# Fitting a minibinder to a SUI1 homolog

A tryptophan in a loop was the landmark of this site on the protein translation factor SUI1 homolog. The 83-residue minibinder laid its strands against that loop and its helices against the target's N-terminal helix.

Target: MDLQDQLKNLFPDHEPETPEPTAAEKSDIWLQDDPIICKYEKRKGKPITILEGYNGAESDFKKLAKELKTKLSVGGSFKNGQIIIQGDYRDRIMTLLKEKGFSVKRVGG

Starting binder: SPMENAVRLMFLYTDEDGNIYRIYVQIIAKKPSYKKRIAKAAEALRSHVLAALTKKEAERLLEEFRRFMSAYGSVTIHMERIN

Folding the sequences together gives this model.
């Protein structure tokens, strides 16, 4: 039994769609069960916010980094599986991640 | 909550050349009543992709699934080479 047949068996009232729903409804970032870790550090007296612990595709986490930098209008980088944001944005970032469907865990300070 | 309505799979596929891919499949169901059927559909997809002899066939199956399941949820599929 091919895949199409199995899908039609599971959804017997399926109505074929042509046009295709657009992939531009943009793949959401892959949601994980484990929380994203949100940490605070000071480096040379300047506060930074660090996000880590994402176990999905690296491209998704980089996309998240770009989105956060844009929404917060701040500098930042992606290094060693971590998103690094200049400034103390823990509360704002945790809110944004929860709105996307992530669990978030605050660690440290 | 998108997480409560999410069906998620992650598995490995090895193609005809020995390349290994990690495949992520996520469907955020439009209605909670779809979740069980979506989960069964995702397992059917996994079985067919694992049986595919070529990367091209695996990609065809993933696209076929994406097109069908878009009626029932927001579909995210990644295929990432890991070797």
């Amino acid at each position: 039994m091919d895949l199409q047949d199995q899908l039609k068996n599971l959804f017997p009232d399926h109505e074929p769609e042509t046009p295709e729903p657009t992939a531009a409804e943009k793949s959401d970032i892959w949601l994980q069960d484990d929380p994203i870790i949100c940490k605070y550090e000071k480096r040379k007296g300047k506060p930074i916010t660090i996000l880590e612990g994402y176990n999905g595709a690296e491209s998704d986490f980089k996309k998240l980094a770009k989105e956060l930098k844009t929404k917060l209008s701040v500098g930042g980088s992606f290094k060693n599986g971590q998103i690094i944001i200049q400034g103390d944005y823990r509360d704002r970032i945790m809110t944004l991640l929860k709105e996307k469907g992530f669990s978030v865990k605050r660690v440290g300070g | 909550s998108p997480m409560e309505n999410a069906v998620r799979l992650m598995f490995l596929y090895t193609d005809e050349d020995g390349n290994i891919y990690r495949i992520y499949v996520q469907i955020i169901a439009k209605k909670p009543s779809y979740k069980k059927r979506i989960a069964k559909a995702a397992e059917a997809l996994r079985s067919h992709v694992l049986a595919a002899l070529t990367k091209k066939e695996a990609e065809r199956l993933l696209e076929e699934f994406r097109r069908f399941m878009s009626a029932y949820g927001s579909v995210t599929i990644h295929m990432e080479r890991i070797n």

All structures and binding outcomes here were predicted by computer, and none was measured.

At the start, binder R8, Y24 and Q26 surrounded that tryptophan, W30, while binder F65, F68, M69 and Y72 covered the patch formed by target L7, F11 and H14. Each round mutated the incumbent, the best design up to that point.

## Round 1: H78R

With H78R, the binder was predicted to bind far more avidly than the starting design. On the third strand, the histidine had rested against target A57 and D60, hydrogen-bonding to the latter. Arginine kept the A57 contact and formed salt bridges with target D28 and D60. Its reach and charge presumably suited those carboxylates well enough to outweigh the nearby positive charge of target K63. Binder T76 and E80 also gained contacts, and this became the incumbent.

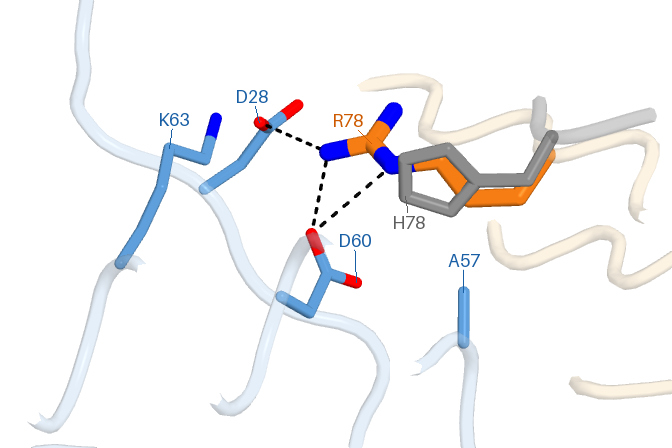
H78R beside target D28, A57, D60 and K63, with the old side chain gray, the new one orange and target residues blue. Only one of the repeated predictions is pictured each time, with dashes for its possible hydrogen bonds; the description keeps to bonds found in a majority of the models.

## Round 2: A41I, L61Y, E64N and F68Y

In the model, A41I, L61Y, E64N and F68Y greatly destabilized the complex. Binder A41 had grazed target L7, L10 and F11, L61 had lain against target L3, and E64 had bonded to the target's Q4 backbone. Binder F68 had sat among target L7, K8, F11 and H14. Extra bulk may have crowded this largely hydrophobic seam, but no reliable pose emerged to show it.

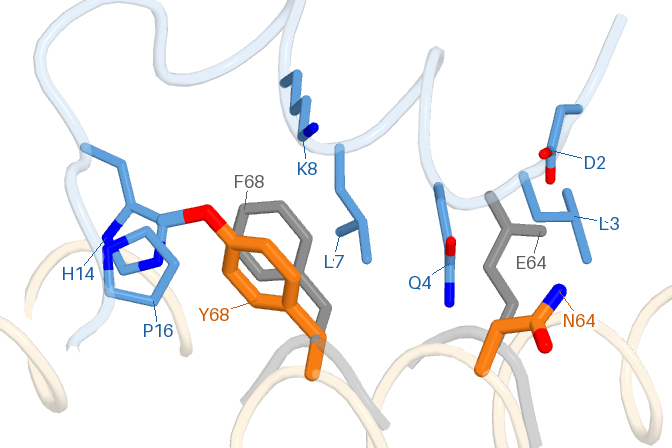
F68Y and E64N near target L3, Q4, L7, K8 and H14.

## Round 3: P2T and R78F

Swapping in P2T and R78F left a much weaker predicted binder, with no dependable placement on the target. The proline had touched target G101. Phenylalanine cannot replace arginine's salt bridges to target D28 and D60, a plausible cause, though the mutations were not separated.

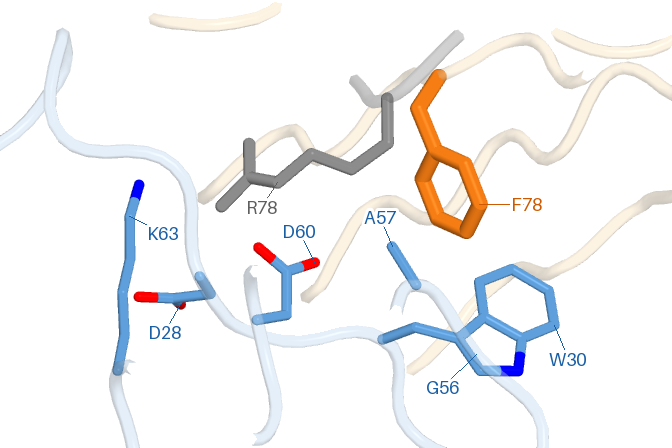
R78F near target D28, A57, D60 and K63.

## Round 4: M3R

With M3R, the binder's modelled hold was essentially unchanged. The methionine, in the N-terminal loop, had leaned on target L31 and Q32. Arginine instead paired with target D33 and hydrogen-bonded to the backbones of target Q32 and G101. Those bonds may only have repaid the cost of displacing water and the lost packing. The incumbent stayed.

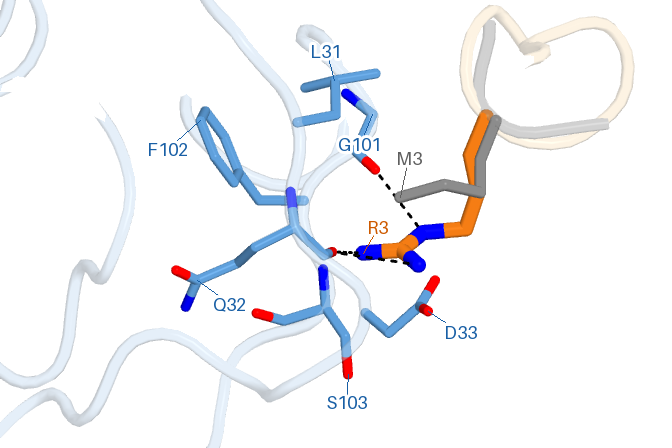
M3R beside target L31, Q32, D33 and G101.

## Round 5: M3Y, Y24S, K40Q and H48F

The binder with M3Y, Y24S, K40Q and H48F was expected to bind less avidly than the incumbent. Serine still touched target W30 but lost the tyrosine's contacts with target N55, G56 and A57. Phenylalanine kept the histidine's packing on target D2 and L3 but could not hydrogen-bond to target Q6. Either loss could have mattered. Binder Y3 lay against target L31 and D33, and Q40 retained target L10.

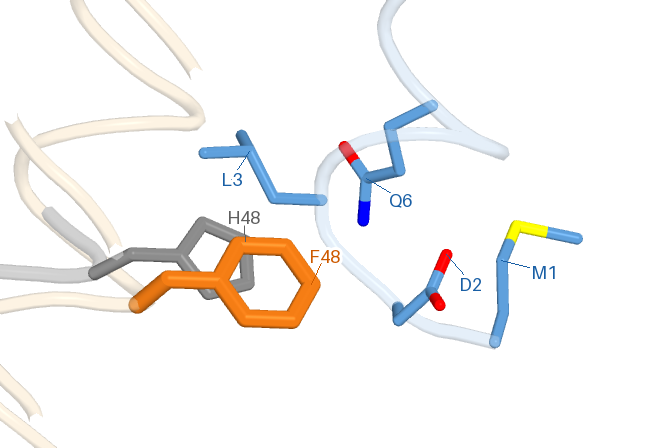
H48F against target D2, L3 and Q6.

## Round 6: M3R, Y24D, K40Q and E43L

Together, M3R, Y24D, K40Q and E43L destabilized the predicted complex. Binder R3 again paired with target D33, Q40 stayed on target L10, and position 43 made no lasting contact. Aspartate, like serine, kept only target W30, while binder R78 and E80 slipped off target A57. Since M3R alone had been neutral, the missing ring was a reasonable suspect.

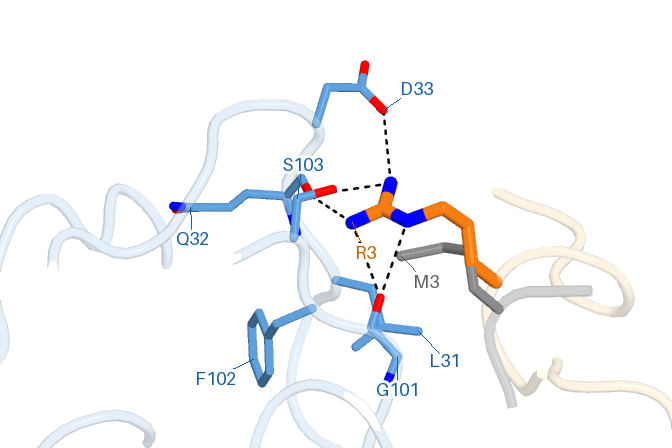
M3R near target Q32, D33 and G101.

## Round 7: A6L and M10R

Introducing A6L and M10R gave a stronger predicted binder. On the first strand, leucine reached target L31, which alanine had not steadily touched. Where methionine had only brushed target W30, arginine packed against it and hydrogen-bonded to the target's N55 backbone. Arginine's flat, charged end generally suits an indole ring, but either mutation could have supplied the gain. Both were carried forward.

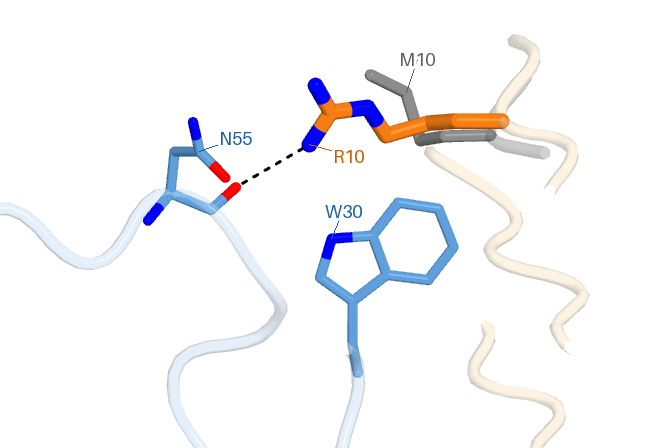
M10R beside target W30 and N55.

## Round 8: A71D and R78H

With A71D and R78H, the computed hold loosened sharply. Histidine recovered its hydrogen bond to target D60 but gave up the salt bridges to target D28 and D60, undoing the first round. Aspartate pressed closer to target H14 than alanine had, yet brought negative charge near target E17, possibly adding to the damage.

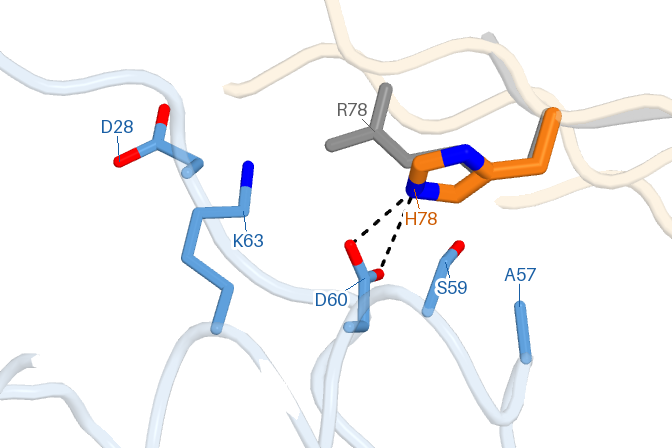
R78H near target D28, A57, D60 and K63.

## Round 9: E80K

The binder carrying E80K alone was predicted to bind far less avidly than the incumbent, and it found no convincing pose. The glutamate, on the third strand, had rested on target A57 and hydrogen-bonded to the backbone of target E58. A carboxylate can accept a bond from a backbone amide and lysine's amine cannot, which may explain the loss.

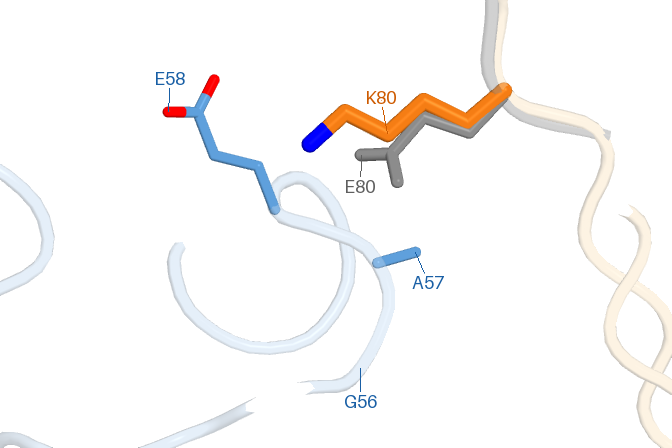
E80K laid onto the earlier design's pose, beside target G56, A57 and E58.

## Round 10: P2A, M3Y, Y24E and R66K

P2A, M3Y, Y24E and R66K strongly destabilized the modelled complex, leaving its arrangement uncertain. Binder P2 and M3 had both touched target L31, whereas R66 had no regular partner. Glutamate removed the ring that had spanned target W30, G56 and A57, a likely but unproven contributor.

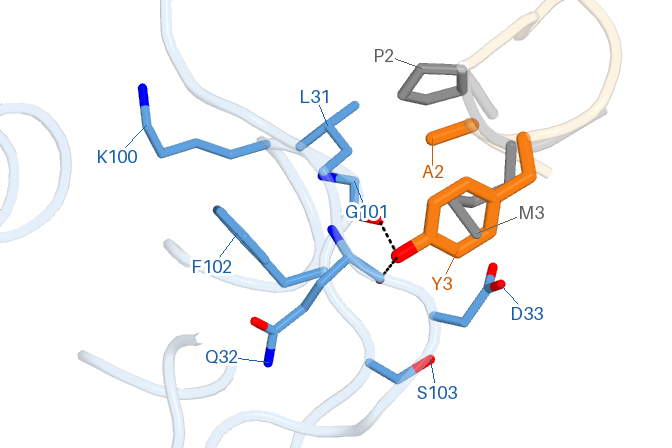
M3Y and P2A near target L31, Q32, D33 and G101.

## Round 11: R10L, L45W, H48V and R66S

Swapping in R10L, L45W, H48V and R66S made a much weaker predicted binder. Leucine lost the arginine's contacts with target W30 and N55. Valine kept target L3 but dropped target D2 and Q6, and position 66 remained out of contact. Tryptophan packed against target L3 and L7, yet binder L61 and E64 lost their partners on that helix, perhaps displaced by the larger ring.

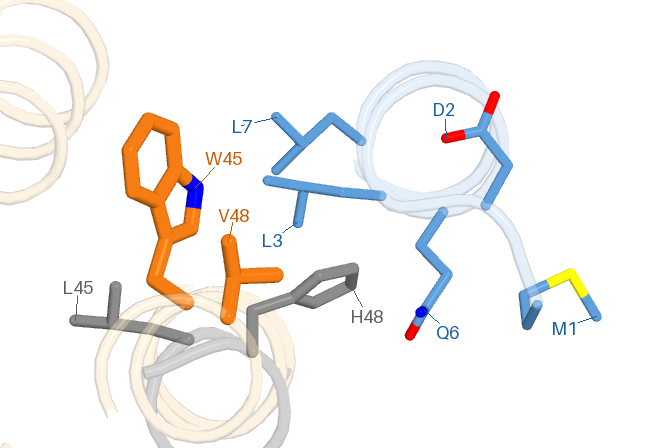
H48V and L45W beside target D2, L3, Q6 and L7.

## Round 12: P2I, I20T, S47G and S74P

With P2I, I20T, S47G and S74P, the predicted hold tightened. Isoleucine only skimmed target L31 and E99 through G101, where proline had packed on L31 and G101. The other positions had no persistent target contact before or after, so the contacts did not explain the gain. All four mutations entered the incumbent.

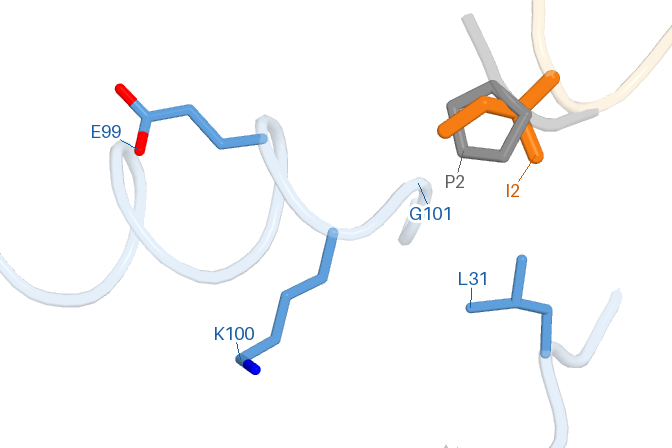
P2I near target L31, E99, K100 and G101.

## Round 13: Y24S and K40Q

With Y24S and K40Q, the binder was expected to bind much less avidly than the incumbent. Glutamine preserved the lysine's contact with target L10, but serine kept only target W30, abandoning G56 and A57. Binder L6, R10 and R78 also lost contacts, suggesting that the tyrosine helped seat the whole sheet. Still, neither mutation was tested alone.

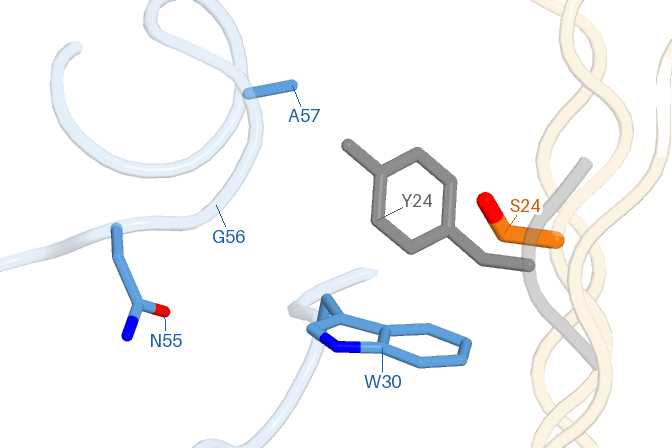
Y24S beside target W30, N55, G56 and A57.

## Round 14: M3R and I23V

M3R and I23V left the complex's computed stability about the same. Arginine replaced the methionine's glancing contacts with the familiar bonds to target Q32, D33 and G101, while position 23 stayed clear of the target. Again the added bonds brought no evident benefit, and the incumbent stood.

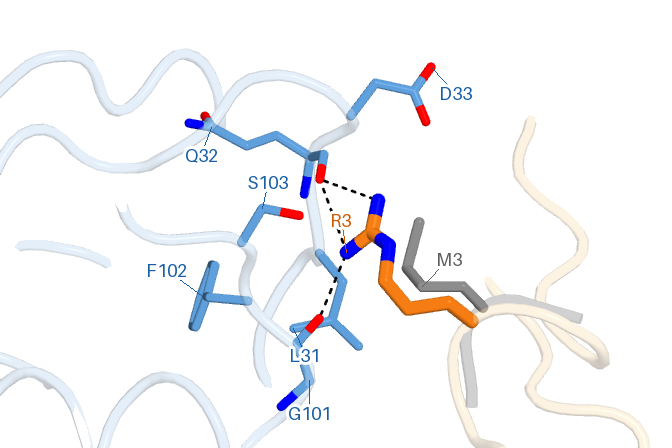
M3R beside target Q32, D33 and G101.

## Round 15: F68K and R78Q

Substituting F68K and R78Q produced a far weaker predicted binder without a trustworthy pose. Lysine put a charge where phenylalanine had covered target L7 and F11, and glutamine removed the charge facing target D28 and D60. Either could have been enough.

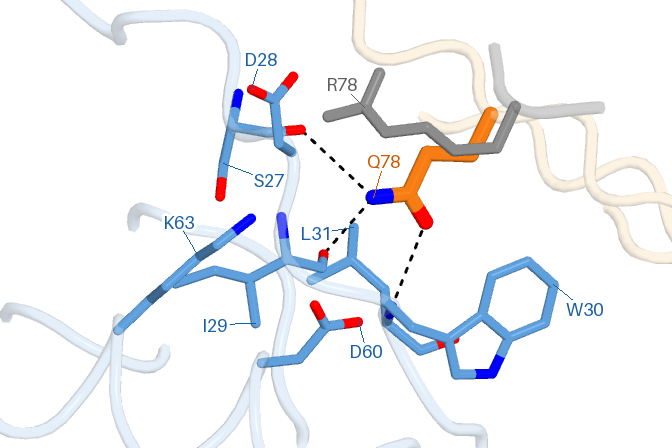
R78Q near target D28, W30, D60 and K63.

## Round 16: A44V

With A44V, the modelled hold hardly changed. Both side chains, on the first helix, rested against target Q6, and binder E64 picked up a contact with target L3. There was apparently room for valine but little to gain, so alanine stayed.

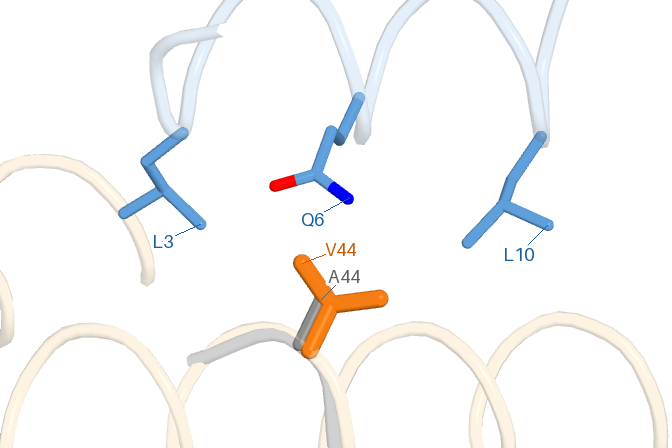
A44V beside target L3, Q6 and L10.

## Round 17: M3L, R8A, E64K and S70V

The binder with M3L, R8A, E64K and S70V was predicted to bind far less avidly than the incumbent. Alanine scarcely reached target W30 and lost the arginine's bonds to target D33 and the L31 backbone. Lysine lost the glutamate's bond to the target's Q4 backbone. Binder L3 and V70 made only fleeting contacts, so R8A and E64K seemed the likelier causes.

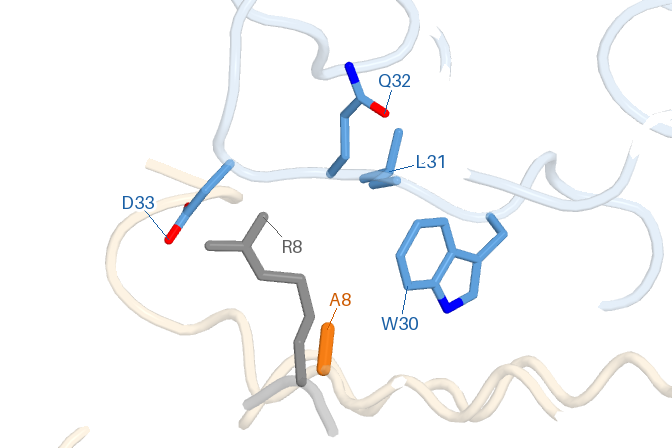
R8A near target W30, L31, Q32 and D33.

## What the predictions favored

The best design came from round 12 and carried P2I, A6L, M10R, I20T, S47G, S74P and H78R. It had a confidently modelled interface and was predicted to bind far better than the start.

Final binder: SIMENLVRLRFLYTDEDGNTYRIYVQIIAKKPSYKKRIAKAAEALRGHVLAALTKKEAERLLEEFRRFMSAYGPVTIRMERIN

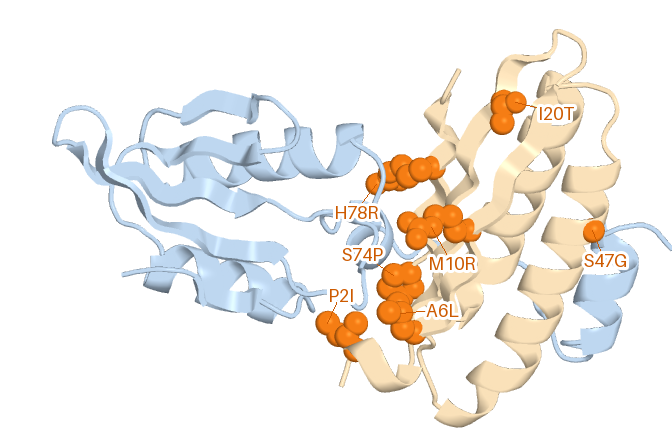
The final complex, with the target pale blue, the binder pale orange and side chains that differ from the start as orange spheres.

The clearest predicted preferences, each isolated by a single mutation, were for binder R78 between target D28 and D60, and for E80 rather than lysine at the target's E58 backbone. Around target W30 and L31, the favored designs had long arginines at 8 and 10, an aromatic Y24, a backbone-bonding Q26 and a hydrophobic L6. Along the target's N-terminal helix, they kept nonpolar L61, F65, F68 and M69, with H48, E64 and Y72 supplying hydrogen bonds. Those assignments rested on grouped mutations or on contacts alone.

The predictions argued against losing the charge at 78 or reversing it at 80 and, less directly, against removing the ring at 24 or adding bulk or charge to the helical seam. Arginine at 3 and valine at 44 were tolerated but offered no predicted advantage.